# Designing a minibinder for a bacteriocin immunity protein

The target is a bacteriocin immunity protein from an unclassified Streptococcus.

Target sequence: MMNYEKMITDVLNDPEVKQNQQLHTLFSKSLSRYLKNHDRTEIAYLVNDISYYLILNNYIAPKIVLDFATKTQKELHRLRGLGSALDMLATSILGFVIKEKVK

Starting binder sequence: MVLEIIRLMAQVLAELAGLPESIPVYDLAEFILESHRDIFEQYRDDPEHGPEVLRKIRENLARLLKTVKEARAEQEREQ

Structure prediction before any mutation:
């Protein structure tokens, strides 16, 4: 079981993250919300926000942020009882194809 | 652009399915593909942010495809 409070606190203390106001704010706000109810939904929202940041920034980010996002996404998949991430991706991509055909 | 992105995701997935999960780049490439799938789904119909997000997704997936193909080629040479 992951200790998200400690993990996010470690990210906030990282020197490279402290110099990145956008990322620091993102993690700070997520921690504040998570501490109110310890709801893992807040962690899923954080990973989604990190993904958006990374996509717009060509995946250039402090290593601790990339490690956090990667480990956390794998844990969120494990909790959903996923068999294979590739199977889930294949299903999603097929759904996109079907949606475009209906247009 | 939407169909091109869907095609790129399918191509990356096919390349990943051909790689051993033990290769160090595998987990990162899988995360990148999933991230792009998630953000694509969220923004594909967003008139305000969608166009720029989709352009970035296309660019990133094209680069990821090259990276995964190179990893497969190198893995085959190490046979």
């Amino acid at each position: 079981m992951m200790n998200y409070e400690k993990m996010i606190t470690d990210v906030l203390n990282d020197p490279e993250v402290k110099q990145n106001q956008q990322l620091h704010t993102l993690f700070s706000k997520s921690l504040s919300r998570y501490l109110k109810n310890h709801d893992r939904t807040e962690i899923a929202y954080l990973v989604n926000d990190i993904s958006y940041y990374l996509i717009l920034n060509n995946y250039i980010a402090p290593k601790i942020v990339l490690d956090f996002a990667t480990k956390t996404q794998k844990e969120l998949h494990r909790l959903r009882g996923l068999g294979s991430a590739l199977d889930m991706l294949a299903t999603s991509i097929l759904g996109f194809v079907i949606k475009e055909k209906v247009k | 652009m939407v169909l091109e992105i869907i095609r790129l995701m399918a191509q990356v997935l096919a390349e990943l399915a051909g790689l051993p999960e033990s290769i160090p780049v595998y987990d990162l490439a899988e995360f990148i593909l999933e991230s792009h799938r998630d953000i694509f789904e969220q923004y594909r119909d967003d008139p305000e942010h969608g166009p720029e997000v989709l352009r970035k997704i296309r660019e990133n997936l094209a680069r990821l495809l090259k990276t995964v193909k190179e990893a497969r080629a190198e893995q085959e040479r190490e046979q």

All structures and binding outcomes here are computed predictions, and none has been measured experimentally.

## Mutant 1: D38→N

Q: D38, in the binder's second helix, only grazes target Q73. Is the D38→N mutant predicted to bind more tightly than the starting design?

A: Yes, more tightly, and it becomes the working design. N38 lightly touches target N48 and Q73. Such faint contacts explain little, though a neutral amide may sit more comfortably than a charge beside these uncharged polar residues.

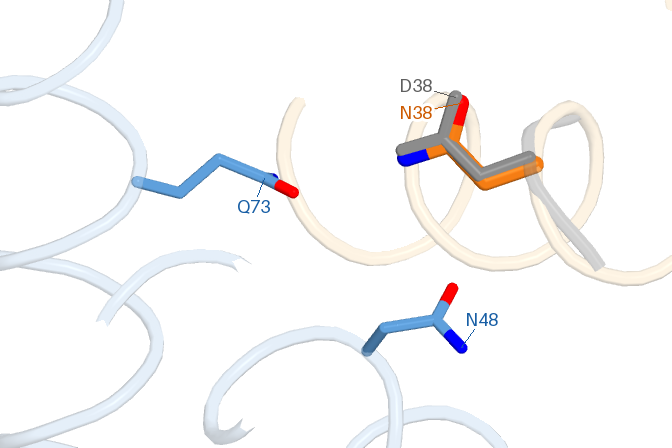
D38→N near target N48 and Q73, with the old side chain in gray, the new one in orange and target residues in blue. Dashes in these pictures mark polar contacts in a single prediction; the text counts only contacts that most of the models share.

## Mutant 2: E34→Y

Q: Binder E34, in helix 2, hydrogen-bonds to target Q73 and H77 and lies against M88 and L89. Is the E34→Y mutant predicted to be worse at binding than the working design?

A: Yes, worse, so E34 stays. Tyrosine touches target Q73, H77, A85 and L89 and still bonds to H77, but loses the Q73 bond and the M88 contact. A rigid ring probably fits this partly polar site less well than flexible glutamate.

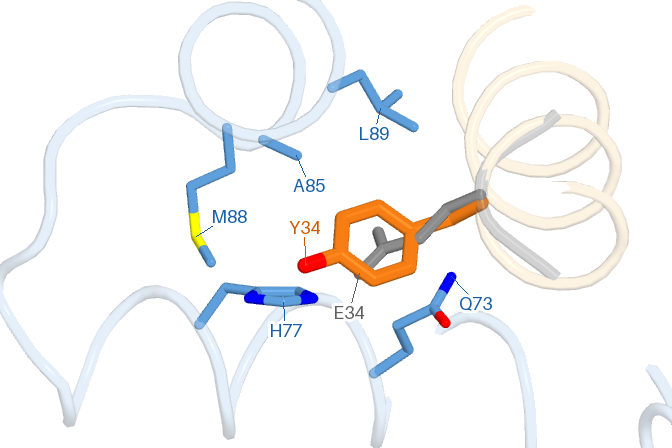
E34→Y with target Q73, H77, A85, M88 and L89.

## Mutant 3: A17→Q

Q: A17, in the binder's first helix, just brushes target L86. Does A17→Q favour or disfavour predicted binding?

A: Neither, it seems, and A17 is retained. Glutamine also only brushes L86, although binder E30 gains a contact with that leucine. Position 17 is probably too peripheral for the longer side chain to matter.

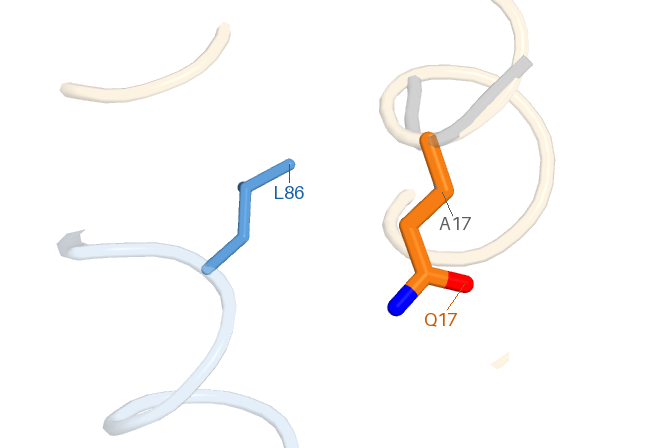
A17→Q beside target L86.

## Mutant 4: I39→L

Q: Binder I39, in helix 2, nestles against target S51, Y52 and I55. Is predicted binding worse or better with I39→L?

A: Much worse, so I39 stays. Leucine finds no consistent contact with the target. Binder F31 picks up target V47 and S51, but binder S35 and Q42 lose their hydrogen bonds to target Y59 and N48, and binder Y43 leaves target Y52. Leucine is just as hydrophobic but branches farther from the backbone, which suggests that shape matters here.

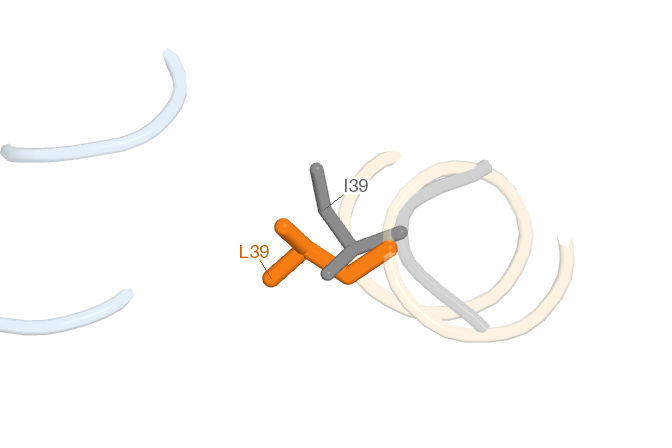
I39→L, with the earlier binder superimposed on the mutant's pose and no target residue near enough to draw.

## Mutant 5: E34→G

Q: Binder E34 links target Q73 and H77, through hydrogen bonds, with the nonpolar M88 and L89. Does the E34→G mutant represent an improvement in predicted binding?

A: No, a large regression, and it is dropped. The mutant cannot be placed reliably on the target. Glycine has no side chain to make these contacts and may also loosen helix 2.

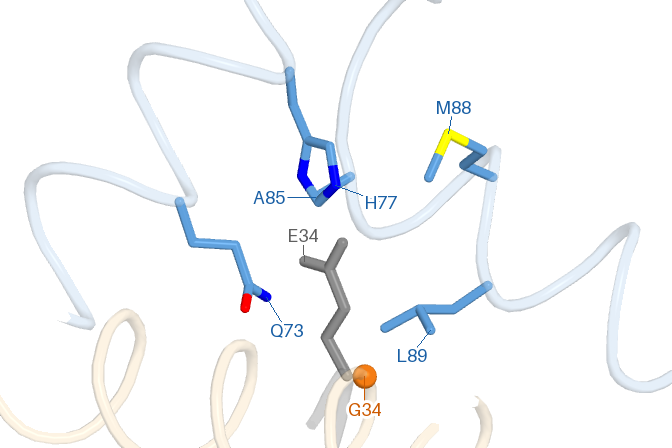
E34→G with target Q73, H77, A85, M88 and L89.

## Mutant 6: N38→K

Q: Binder N38 sits in light contact with target N48 and Q73. What would you expect N38→K to do to binding strength, if anything?

A: Weaken it, according to the prediction, so N38 remains. Lysine gains a hydrogen bond to target Q73, while binder S35 switches its bond from target Y59 to S51. Since asparagine outdoes both aspartate and lysine, this position seems to prefer a compact, neutral side chain.

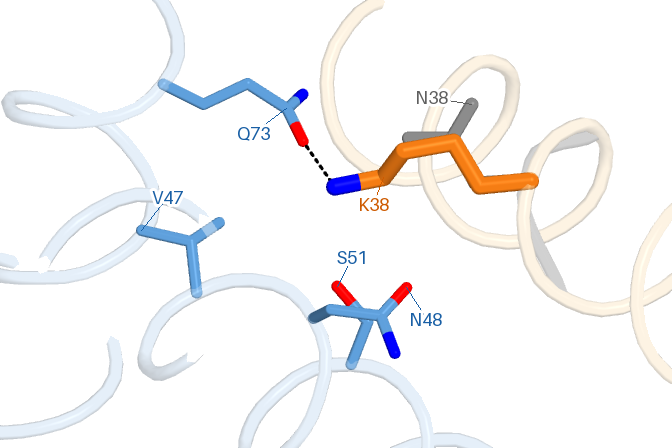
N38→K with target V47, N48, S51 and Q73.

## Mutant 7: R44→D

Q: R44, in the binder loop after helix 2, forms a salt bridge with target E100 but lies near the positive K99 and K103. Is the R44→D mutant predicted to bind more tightly than the working design?

A: No, far less tightly, and R44 stays. Aspartate pairs with target K99, but the E100 bridge is gone. Binder S35 again trades target Y59 for S51, and binder N60 meets Y59. Arginine's reach to E100 may be worth more than relief from the nearby positive charges.

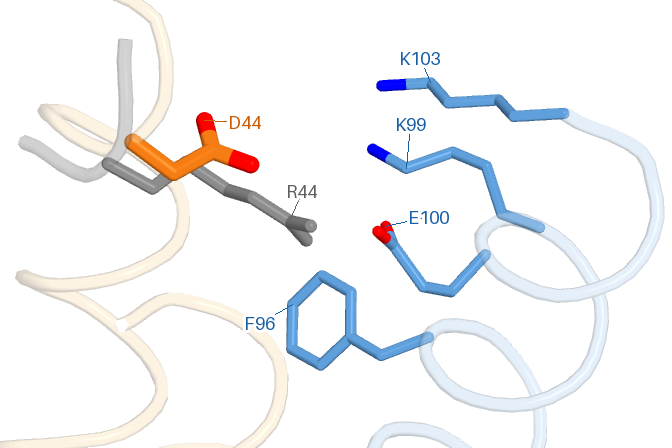
R44→D with target F96, K99, E100 and K103.

## Mutant 8: K56→L

Q: K56, in the binder's third helix, rests against target L56 and hydrogen-bonds to target N58. Is the K56→L mutant predicted to be worse at binding than the working design?

A: Yes, far worse, so lysine is kept. No trustworthy bound arrangement emerges. Lysine offers both a greasy stem for target L56 and a polar tip for N58, and leucine's lack of that tip is a plausible cause.

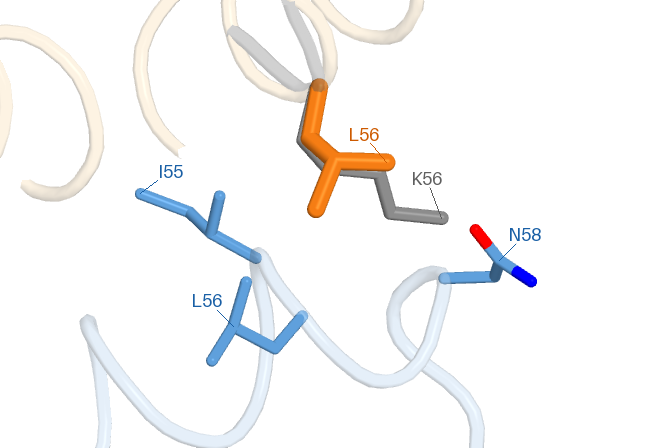
K56→L, superimposed on the earlier design's pose, with target I55, L56 and N58.

## Mutant 9: E34→V

Q: Binder E34 reaches target M88 and L89 as well as its hydrogen-bond partners, Q73 and H77. Does E34→V favour or disfavour predicted binding?

A: It strongly disfavours it and is discarded. The mutant's position on the target is uncertain. Valine is short, nonpolar and a modest helix former. Reach and a polar end seem to count here: tyrosine, which has both, costs less than glycine or valine.

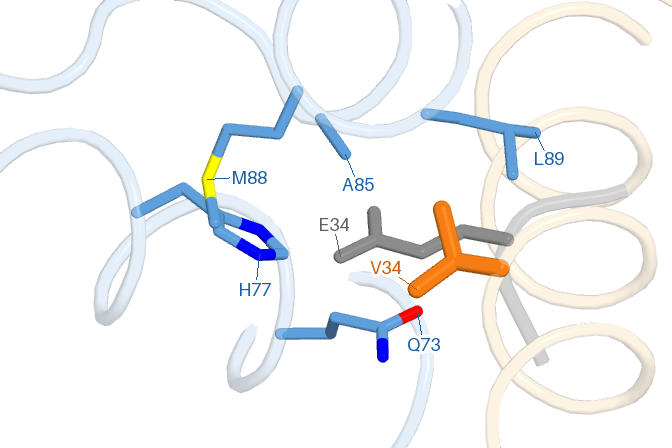
E34→V with target Q73, H77, A85, M88 and L89.

## Mutant 10: I32→K

Q: Binder I32, in helix 2, leans against target Y59. Is predicted binding worse or better with I32→K?

A: Better, and K32 joins N38 in the working design. Lysine leans against the same tyrosine, so the contacts do not explain the gain. Possibly its stem covers the ring while its charged end suits the surrounding water better than isoleucine does.

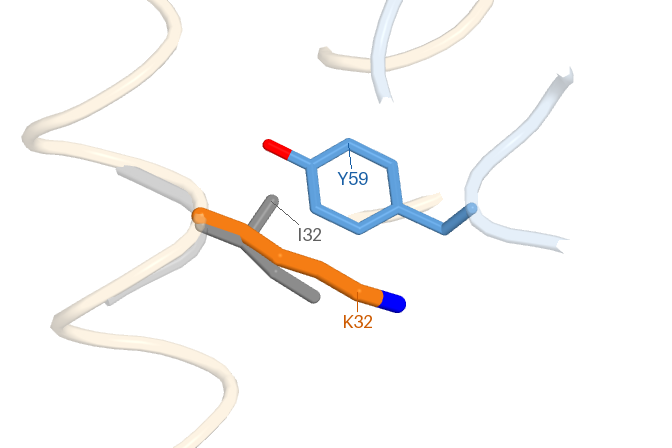
I32→K beside target Y59.

## Mutant 11: I6→N

Q: Binder I6, in helix 1, lies against target F96 and E100. Does the I6→N mutant represent an improvement in predicted binding?

A: No, a large regression, so I6 stays. Asparagine only skims F96, and binder V2, M9 and L13 lose contact with target E100, F96 and I93, respectively. A polar group in this hydrophobic stripe probably loosens the hold of much of helix 1.

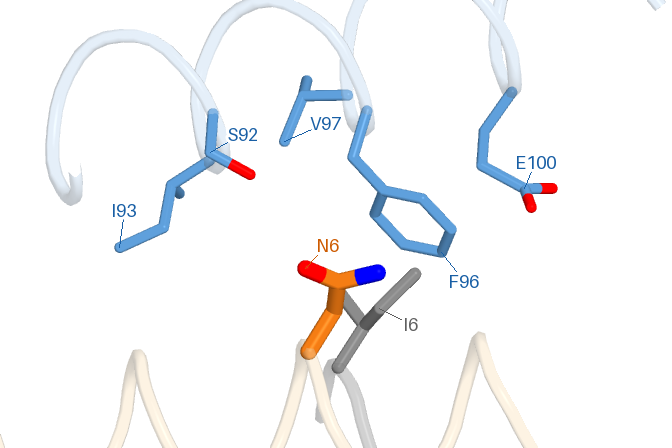
I6→N with target S92, I93, F96, V97 and E100.

## Mutant 12: R37→A

Q: Binder R37, in helix 2, stretches along target L89, S92 and F96 and hydrogen-bonds to S92. What would you expect R37→A to do to binding strength, if anything?

A: Greatly weaken it, the prediction says, and R37 is retained. Alanine keeps no stable target contact, and the binder shifts. Binder L3 moves onto target F96, while binder V2, I6 and M9 lose target E100, F96 and I93, respectively. Arginine's long stem and bonding tip appear to help seat both helices.

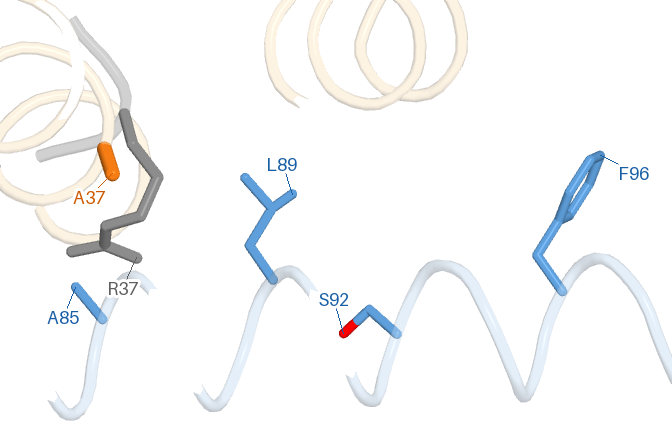
R37→A with target A85, L89, S92 and F96.

## Mutant 13: H36→S

Q: Binder H36, in helix 2, sits against target I55 and Y59. Is the H36→S mutant predicted to bind more tightly than the working design?

A: Yes, more tightly, and S36 is carried forward with K32 and N38. Serine hydrogen-bonds to target Y59, as does the backbone of binder K32, while binder K56 and I57 come against target I55. The smaller side chain may let helices 2 and 3 settle closer to the target.

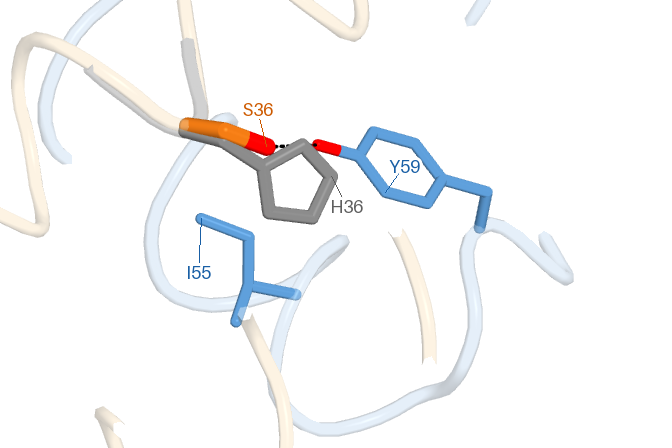
H36→S with target I55 and Y59.

## Mutant 14: I39→A

Q: Binder I39 fills the space beside target S51, Y52 and I55. Is the I39→A mutant predicted to be worse at binding than the working design?

A: Yes, far worse, and it is set aside. Alanine hardly reaches I55. Binder K56 gains a bond to the backbone of target L56, but binder S35, Q42 and I57 lose target S51, N48 and I55, respectively. Alanine is probably too small for a site shaped to fit isoleucine.

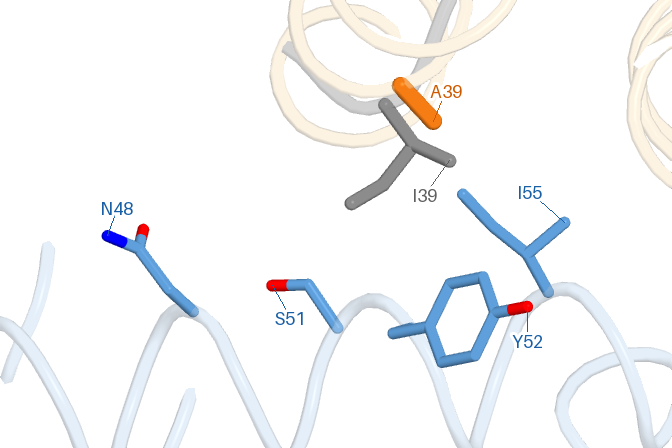
I39→A with target N48, S51, Y52 and I55.

## Mutant 15: D27→G

Q: Binder D27, in helix 2, makes a salt bridge with target K74. Does D27→G favour or disfavour predicted binding?

A: Neither, it seems, and the working design keeps D27. Glycine loses the bridge and only grazes target T70. This charge pair apparently contributes little, perhaps because water competes for both partners.

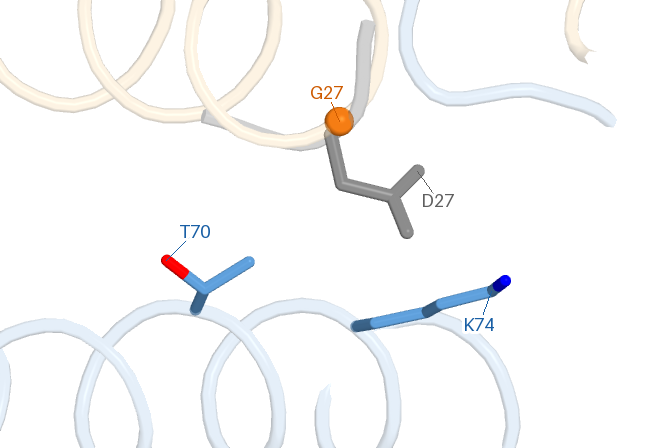
D27→G with target T70 and K74.

## Mutant 16: I39→K

Q: Binder I39 presents a branched, nonpolar surface to target S51, Y52 and I55. Is predicted binding worse or better with I39→K?

A: Much worse, so isoleucine remains. Lysine keeps those contacts and hydrogen-bonds to both the side chain and backbone of target N48. However, binder Q42 loses its own bond to N48, and binder S35 and V53 lose target S51 and Y52. Together with leucine and alanine, this suggests that isoleucine's particular shape keeps its neighbours in place.

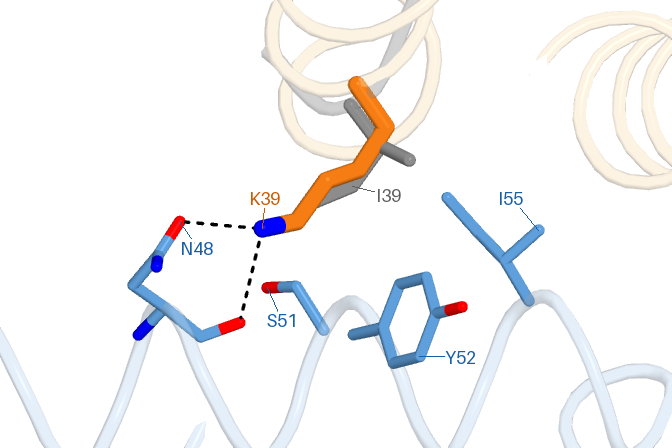
I39→K with target N48, S51, Y52 and I55.

## Mutant 17: N60→H

Q: Binder N60, in helix 3, hydrogen-bonds to the backbone of target I55 and touches Y59. Does the N60→H mutant represent an improvement in predicted binding?

A: No, binding is about the same, and N60 stays. Histidine preserves the bond and lies against target I55, N58 and Y59. Meanwhile, binder K32 loses its backbone bond to Y59 and binder E34 loses target M88, so gains and losses may cancel.

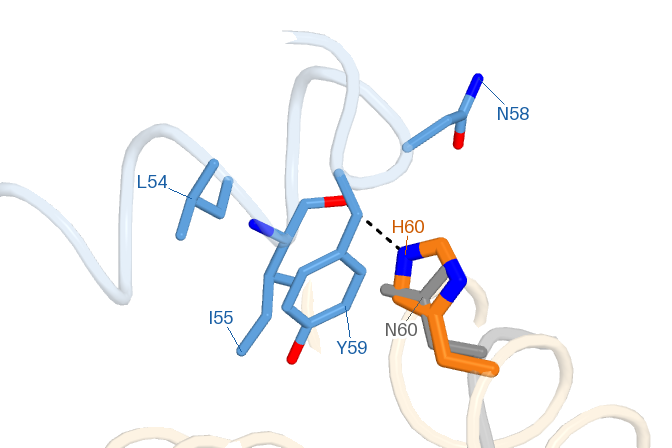
N60→H with target L54, I55, N58 and Y59.

## Mutant 18: L3→F

Q: Binder L3, near the start of helix 1, rests against target E100. What would you expect L3→F to do to binding strength, if anything?

A: Probably nothing: predicted binding is comparable, and L3 is kept. Phenylalanine rests against the same glutamate and finds no new partner, so its extra surface seems to go unused.

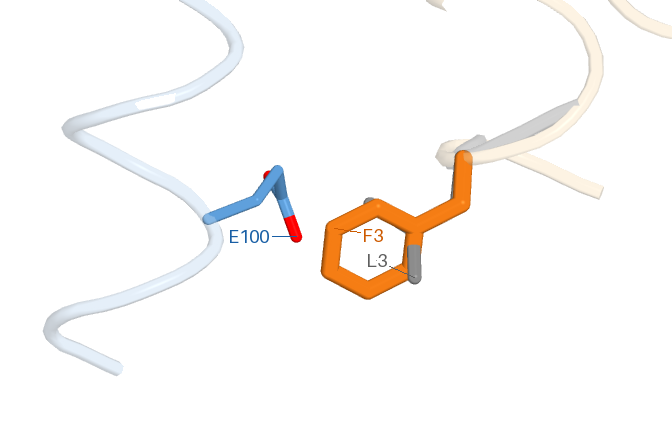
L3→F beside target E100.

## The final design

The best design is mutant 13, which combines D38→N, I32→K and H36→S. It is predicted to bind far better than the starting design, with a confidently modelled interface.

Final binder sequence: MVLEIIRLMAQVLAELAGLPESIPVYDLAEFKLESSRNIFEQYRDDPEHGPEVLRKIRENLARLLKTVKEARAEQEREQ

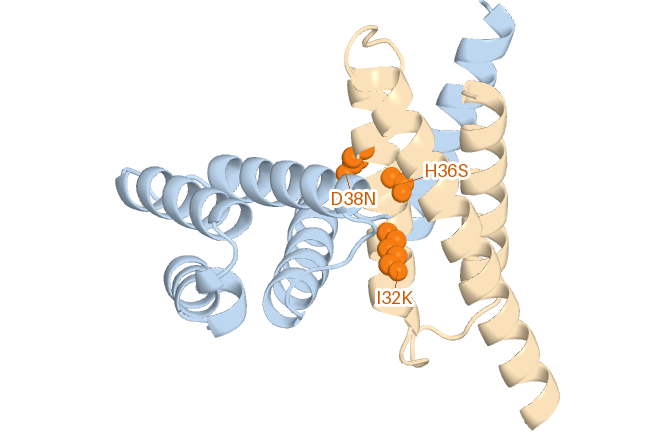
The final complex, with the target in pale blue, the binder in pale orange and side chains that differ from the start as orange spheres.

## What this target wants from a binder

The predictions favour hydrophobic cover for the target's L86, L89, I93 and F96. Binder I6 is important here, and M9, L13, L16, L33 and F40 also cover this surface but are untested. Long side chains with polar ends are favoured around it: binder E34 by target Q73, R37 at target S92 and R44 at target E100.

Around target S51, Y52 and I55, the predictions favour isoleucine at binder position 39, with lysine at 56 reaching target N58. Target Y59 is best served by lysine at binder position 32 and a small serine at 36, while position 38 prefers neutral asparagine. Binder positions 3, 17, 27 and 60 tolerate the substitutions tried.

The predictions argue against shortening the side chains at binder positions 34, 37 and 44, making 6 polar, removing the polar tip at 56 or reshaping 39. A new hydrogen bond or salt bridge is not enough to justify a substitution, especially when it displaces an existing one.